The target is the HTH-type transcriptional regulator MT1864/Rv1816-like C-terminal domain-containing protein from Bradyrhizobium.

Target sequence: MVSNSWDRRLADELIAELEAYTGERRSVREMRKFLALKAYRGLLDRLHSARRGKTSHQALRSVAYAMREFAIERPVLAAAALRTPATDCREWNEAHARLDDFMLNLLAECRIHGKAANTALCTLKSLVRGFVLHEVLNSFLTAFSYADVYDGAIDIFIAGTSALPGDSDADVR

Starting minibinder sequence: MDEKEEEIFEFIKDLIKEDVGVKLSDKQVNAIMEAIELMDKGFADINAPVHLIRRLIPSASRDKAIKIVNKIREKMREVR

In silico complex, binder last:
Amino acid sequence: MVSNSWDRRLADELIAELEAYTGERRSVREMRKFLALKAYRGLLDRLHSARRGKTSHQALRSVAYAMREFAIERPVLAAAALRTPATDCREWNEAHARLDDFMLNLLAECRIHGKAANTALCTLKSLVRGFVLHEVLNSFLTAFSYADVYDGAIDIFIAGTSALPGDSDADVR
Amino acid sequence: MDEKEEEIFEFIKDLIKEDVGVKLSDKQVNAIMEAIELMDKGFADINAPVHLIRRLIPSASRDKAIKIVNKIREKMREVR
């Protein structure tokens, strides 16, 4: 059921993306860069839309839902977005940094800065990746929908970020 | 280019030429590598790279595509 339909969607997506790829170089690295750049742009566009008209924790929650939806809808791009940029490729590293900067700015709106913000971002990335992998493998073996469990996981994450040691001036401003 | 990734790339090209008699483009070989990596990372099951191979090489039977995927996976484990 899920593996057959999902597997076909992923394979068809990969074919479509590689037919769209116009690069001359035959290397896996150049193909992976192409996919990663497209993934960062596509994801960032969705995150901008998801946060529009929202603030603080509302925006953070909405963005977290959009991250899951993107990964479920575009498995090839989601996997590409998780790849570490090649250290010597400025374009790739800058595109990755724009996505991280968006997330760090959003966390800053929640009064989470510095080391705490990096911890929160790493936590959110890990949570999204883990839940998407469990969902596509159907490996939680839960009686509840994956959407419901994810909603609860985001509740835990947001509550946890409120407990992080950060700048103490958010509530008096 | 990663030397290990280039070794796997050339293995796939040679395997497909020998087993199916088809010369794949570099993009097609890269697609097969990526599909198998996604399967190994848990994003897909074996049907993803099998379906991909059969789309790229319509003459390949499902059984042949499975054997090709398994040979490539074995090579990846040897190299990596």

All structures and binding effects described here are computed, not measured.

Is the N30L mutant predicted to bind the target more tightly than the starting design?

Result: Yes, far more tightly in the model. Asn30, in the binder's second helix, holds a polar amide against the target's hydrophobic Val28 and Met31. Leucine keeps those neighbours and also reaches target Leu18, probably covering the patch without the cost of burying a polar group. Elsewhere, binder Asp2 gains a salt bridge to target Arg29, and binder Glu6 a hydrogen bond to the backbone of target Val28. This mutant becomes the parent sequence, on which edits are made until a better one replaces it.

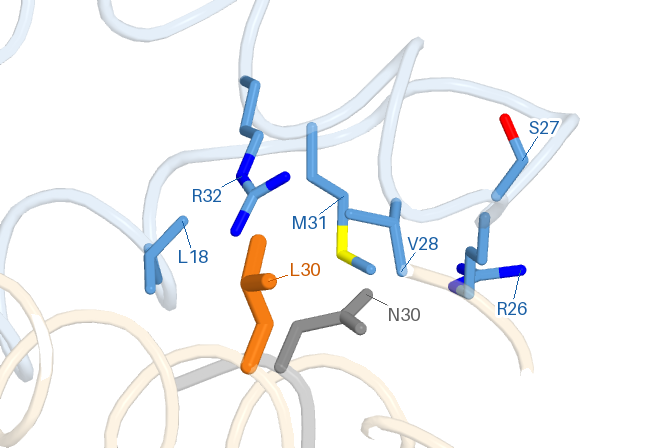
N30L, with the old side chain gray, the new one orange, and target residues including Leu18, Val28 and Met31 blue. Only one of the repeated predictions is pictured each time, with dashes for its possible hydrogen bonds; some don't hold up in repeat predictions, and the text doesn't count them.

Should we expect E6K with D45S to leave binding intact, or change it?

Result: Predicted binding stays about the same, and neither edit is kept. In the binder's first helix, Lys6 gives up the hydrogen bond to target Val28. In the loop before the third helix, Ser45 keeps a backbone hydrogen bond to target Asp7 and replaces a like-charge pairing with further hydrogen bonding. A loss and a gain may cancel, or both may be unimportant.

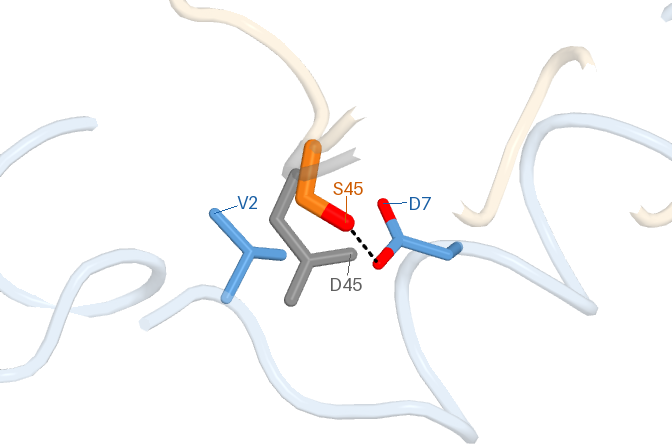
D45S beside target Val2 and Asp7.

Do D2Q and L30V together disrupt association with the target?

Result: No, modelled association is essentially unaffected, and the parent sequence stays. Near the binder's N-terminus, Gln2 trades the salt bridge with target Arg29 for a hydrogen bond. Binder Val30 touches target Leu18, Val28 and Met31, just as leucine does, which suggests that a smaller hydrophobic side chain can also serve this patch.

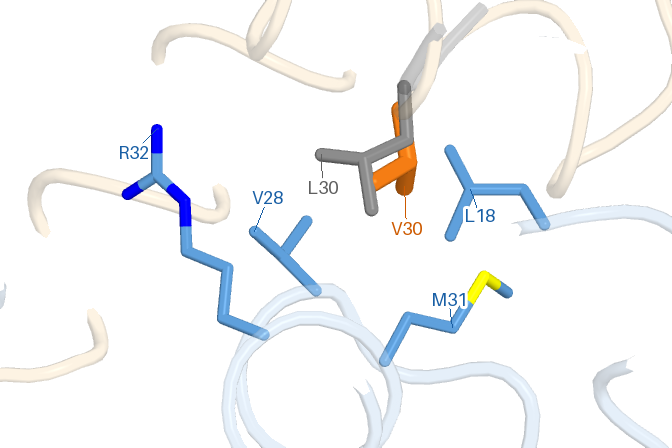
L30V among target Leu18, Val28, Met31 and Arg32.

What is the verdict on G42Y?

Result: Detrimental to predicted binding, so it is dropped. Binder Gly42, in the loop after the second helix, only grazes target Leu133 and Leu137. Tyrosine reaches target Ala79, Leu82 and Arg129, but neighbouring binder Phe43 loses its backbone hydrogen bond to target Trp6. Glycine may allow a loop shape that larger residues disturb.

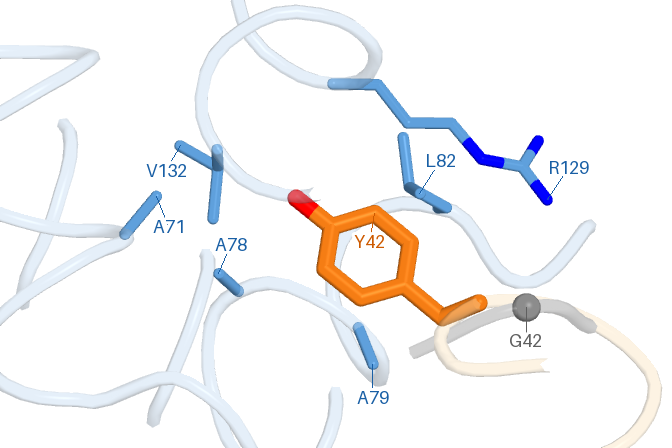
G42Y near target Ala79, Leu82 and Arg129, with the old binder laid onto the new pose.

Does the mutant carrying E5D and E34N bind more tightly than the parent sequence?

Result: No; computed binding is far weaker, and both edits are discarded. Asp5, in the binder's first helix, preserves the salt bridge to target Arg32. Asn34, in the second, still touches target Leu14 but loses glutamate's salt bridges to target Arg32 and Arg83. That missing charge is the likelier cause, although the edits are not tested separately.

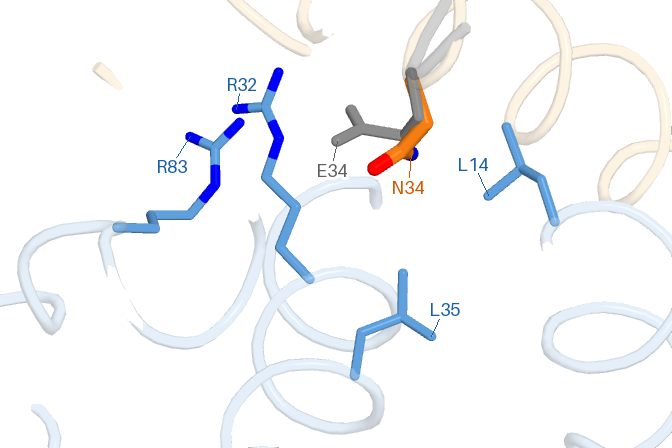
E34N with target Leu14, Arg32, Leu35 and Arg83.

Will D2Y with H51Q preserve binding, or alter it?

Result: The prediction changes for the worse, so the parent sequence stands. Binder Tyr2 cannot form aspartate's salt bridge and only brushes target Arg29. In the binder's third helix, His51 rests against target Arg8, whereas glutamine makes just glancing contact with target Asn4, Asp7 and Arg8. Either loss could contribute.

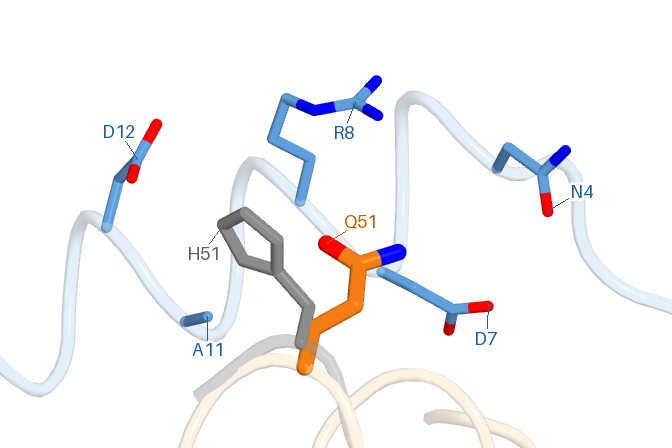
H51Q near target Asn4, Asp7, Arg8 and Asp12.

Does combining D26E and G42R disrupt association?

Result: Yes, severely in the model, and the pair is rejected. Asp26, in the binder's second helix, lies against target Arg26, while the longer glutamate finds no stable partner despite having the same charge. Binder Arg42 also makes no lasting contact, losing even glycine's faint ones. Removing the loop glycine may again be costly, but its share is unknown.

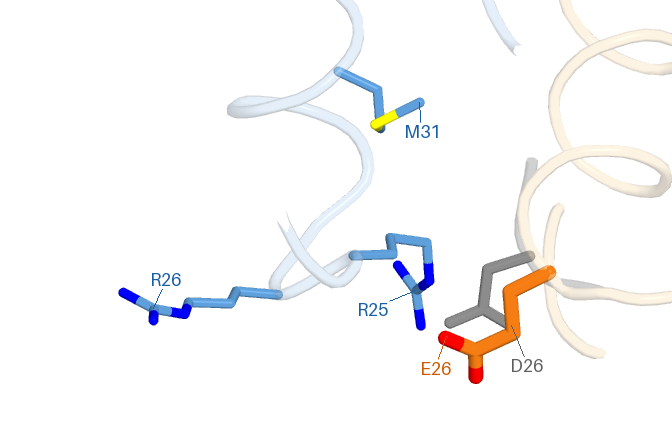
D26E beside target Arg25, Arg26 and Met31.

How does A44L fare?

Result: It weakens predicted binding and is not kept. Ala44, in the binder's loop, hardly reaches target Asp7 and Leu10. Leucine settles against Leu10, but binder Leu52 loses contact with target Leu14, and binder Asp2 fits less closely against target Arg29. Extra bulk here may shift the rest of the binder.

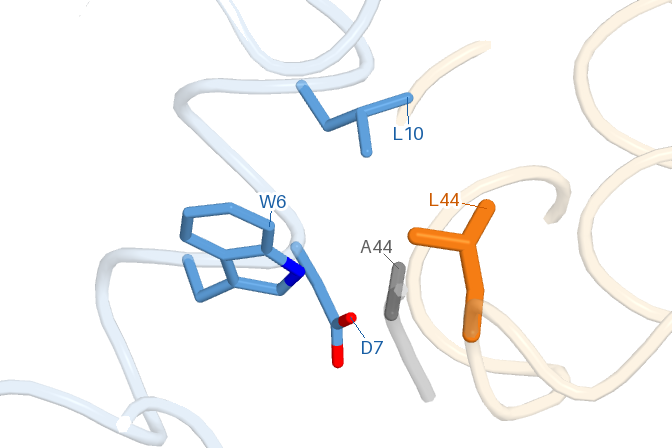
A44L with target Trp6, Asp7 and Leu10.

Do E5Y and L38W give tighter binding than the parent sequence?

Result: No; binding is expected to be far weaker, and neither is retained. Binder Tyr5 lies against target Val28 and Arg32 but forfeits the salt bridge to the latter. In the binder's second helix, Trp38 adds target Leu14 and Val76 to leucine's contacts with Leu10 and Ala79, while binder Leu52 loses target Leu14. Lost charge, crowding by the large ring, or both may be responsible.

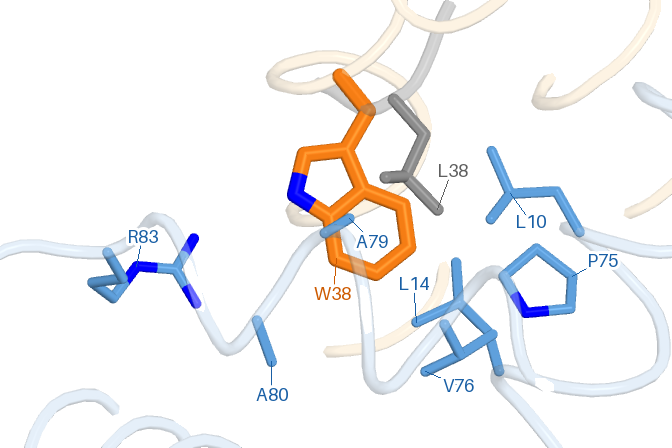
L38W among target Leu10, Leu14, Val76 and Ala79.

Should E34P leave binding intact, or change it?

Result: Modelled binding changes for the worse, and the edit is dropped. Binder Pro34 scarcely meets target Leu14 and cannot form salt bridges with target Arg32 and Arg83. The link between binder Asp2 and target Arg29 also disappears. Like the E34N-containing mutant, this suggests that the negative charge matters, although proline may also distort the second helix.

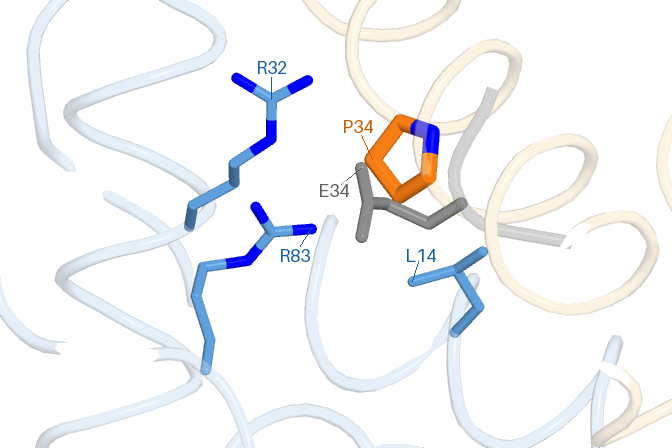
E34P beside target Leu14, Arg32 and Arg83.

Does A44F disturb the binder's association with the target?

Result: Yes, predicted association is weaker, so alanine stays. The ring reaches target Leu10 and Val76, well beyond alanine's light touch. However, binder Phe43 loses its backbone hydrogen bond to target Trp6, and binder Leu52 again parts from target Leu14. As with leucine here, local contact seems to come at the expense of the surrounding fit.

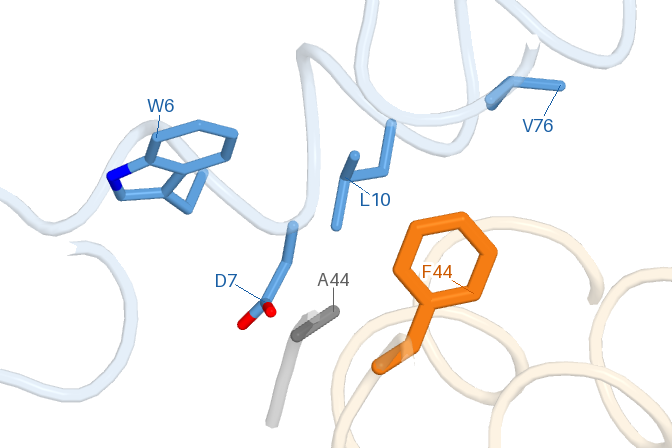
A44F with target Trp6, Asp7, Leu10 and Val76.

What is the verdict on L30R?

Result: Strongly detrimental to computed binding, so leucine remains. Binder Arg30 still touches target Val28 and Met31, but it leaves target Leu18, reaching Ser27 and hydrogen bonding to the backbone of Arg26 instead. Binder Asp2 also loses its salt bridge to target Arg29. The new bond probably cannot repay the cost of placing a charged residue over a hydrophobic patch.

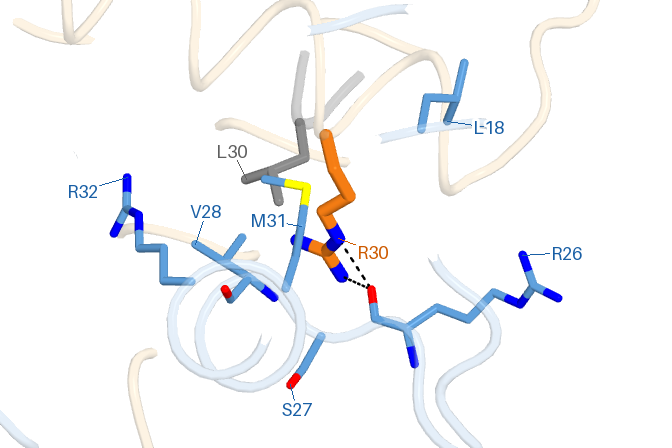
L30R among target Leu18, Arg26, Ser27, Val28 and Met31.

Does the A35P mutant bind more tightly than the parent sequence?

Result: No; predicted binding is far weaker, and the edit is discarded. Binder Pro35 contacts target Leu14 more fully than alanine does, but binder Lys27 loses its hydrogen bond to the backbone of target Glu19, and binder Glu34 sits less closely against target Arg32. Proline lacks the backbone NH that a helix uses for hydrogen bonding, so it plausibly bends the second helix.

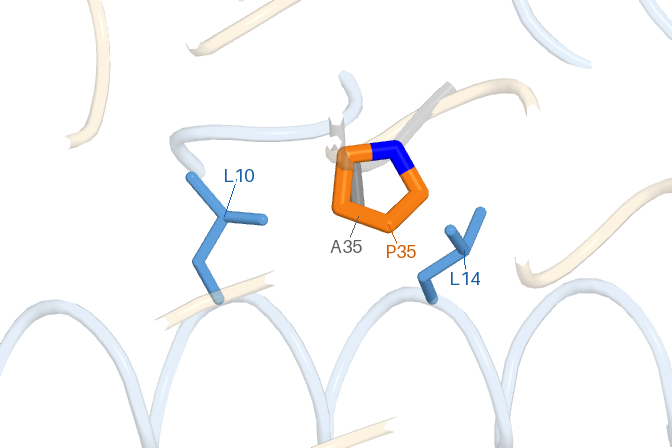
A35P beside target Leu10 and Leu14.

Would F9N with G42L leave binding as it is, or change it?

Result: The prediction is far worse, and neither edit is kept. In the parent sequence, Phe9 of the first helix rests on target Val28 and Met31, while Gly42 skims target Leu133 and Leu137. The mutant cannot be placed reliably on the target, so there are no new contacts to explain the result. Losing the hydrophobic ring or the flexible glycine could each matter.

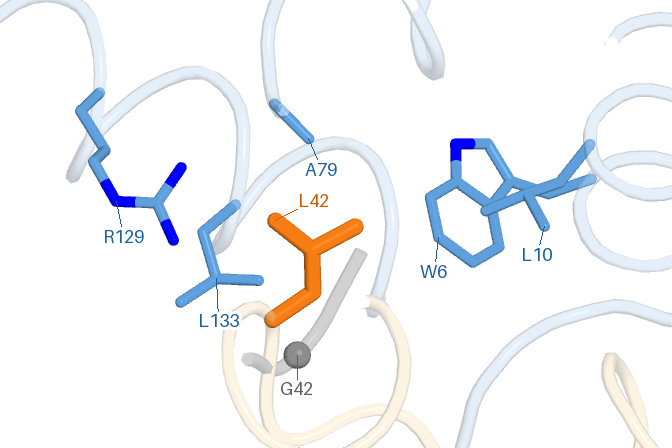
G42L with target Trp6, Leu10, Ala79, Arg129 and Leu133.

Do D2T and A44M disrupt association?

Result: Yes, computed association weakens, and the parent sequence is unchanged. Binder Thr2 loses aspartate's hold on target Arg29. Binder Met44 lies against target Leu10, which alanine only grazes, while binder Glu6 and Phe9 lose interactions with target Val28. The outcome agrees with the other enlargements of Ala44, though D2T may contribute.

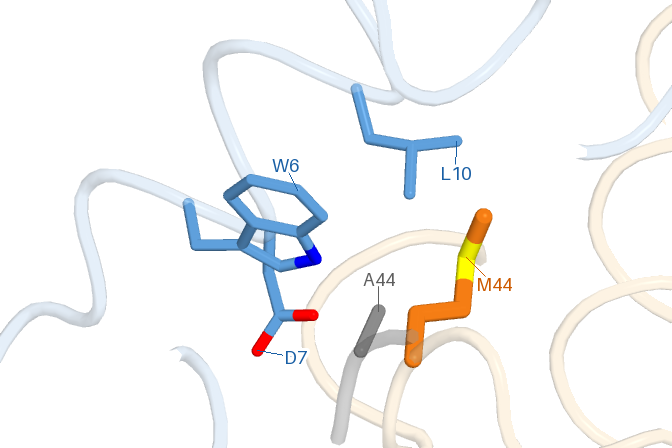
A44M near target Trp6, Asp7 and Leu10.

How do K13E and D45T fare together?

Result: They benefit predicted binding, and this mutant becomes the parent sequence. Lys13, in the binder's first helix, has no steady partner, whereas glutamate forms a salt bridge with target Arg26. Binder Thr45 keeps the backbone hydrogen bond to target Asp7, removes the like charge beside it, and adds hydrogen bonding and close contact. The binder's Asp2 salt bridge to target Arg29 and Glu6 hydrogen bond to target Val28 are lost. Better charge matching probably outweighs these losses, but neither edit can be credited alone.

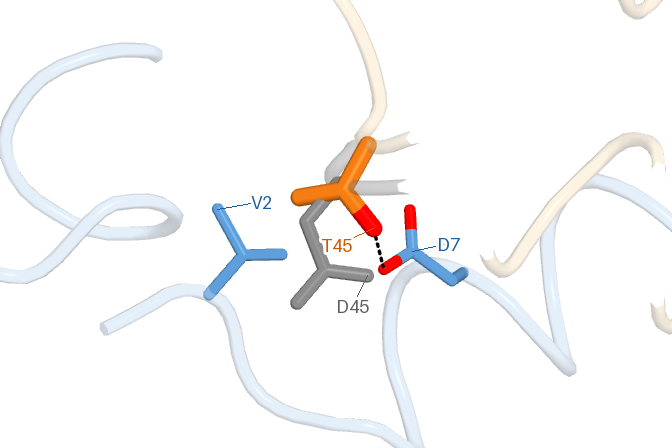
D45T beside target Val2 and Asp7.

Does the I12V mutant bind more tightly than this parent sequence?

Result: No, predicted binding is essentially unchanged, and isoleucine stays. Neither side chain at this position in the binder's first helix makes steady contact with the target, which may be why trimming it matters little.

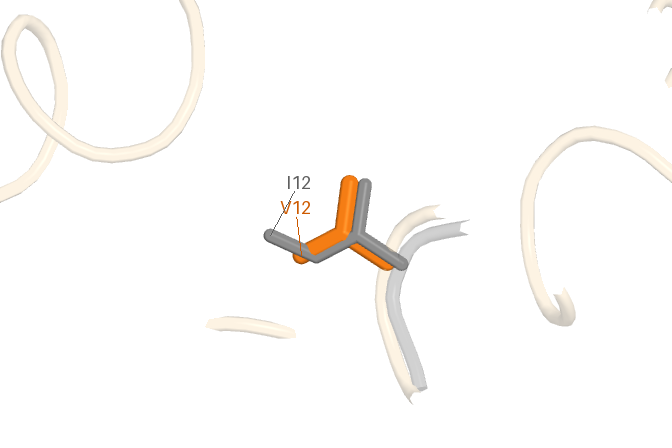
I12V, with no target residue close enough to be drawn.

The best design carries K13E, N30L and D45T. It is predicted to bind far better than the start, with a confidently modelled interface.

Final sequence: MDEKEEEIFEFIEDLIKEDVGVKLSDKQVLAIMEAIELMDKGFATINAPVHLIRRLIPSASRDKAIKIVNKIREKMREVR

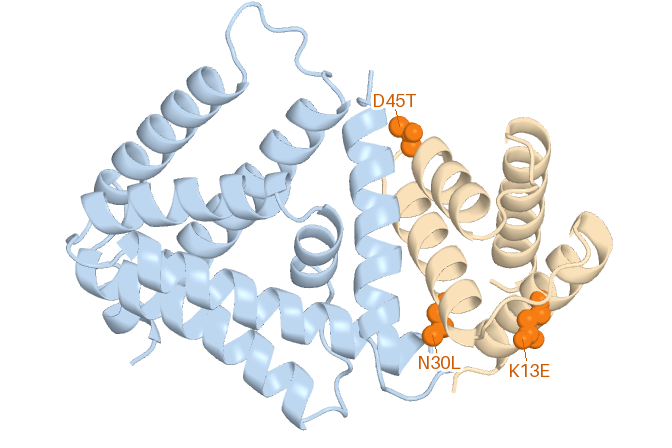
The whole final complex, with the target pale blue, the binder pale orange, and side chains that differ from the start as orange spheres.

The predictions favor a binder that covers this target's hydrophobic patches and offers acidic side chains to the arginines around them. The clearest preference is for an aliphatic residue at binder position 30, facing target Val28 and Met31: leucine, with valine apparently tolerated, rather than asparagine or arginine. Binder Glu34 pairs with target Arg32 and Arg83, and binder Glu5 and Glu37 also engage Arg32. Binder Glu6, Glu10, Glu13 and Asp26 surround target Arg26. Opposite target Asp7, a small neutral hydrogen-bonding residue such as Thr45 appears suitable, though it is tested only alongside another edit.

The modelled interface also rests on binder Leu38 against target Leu10, binder Phe43 against target Ala79, Leu82 and Leu133, and binder Leu52 against target Ala11, Leu14 and Ile15. Binder His51 and Arg55 provide polar partners for target Asp12. None of these positions is edited alone, so their needs are inferred mainly from the structure.

The predictions favor keeping binder Gly42 and Ala44 small, retaining the charge at position 34, and avoiding proline in the second helix. Bulkier loop residues often touch more of the target, yet their predicted binding is weaker.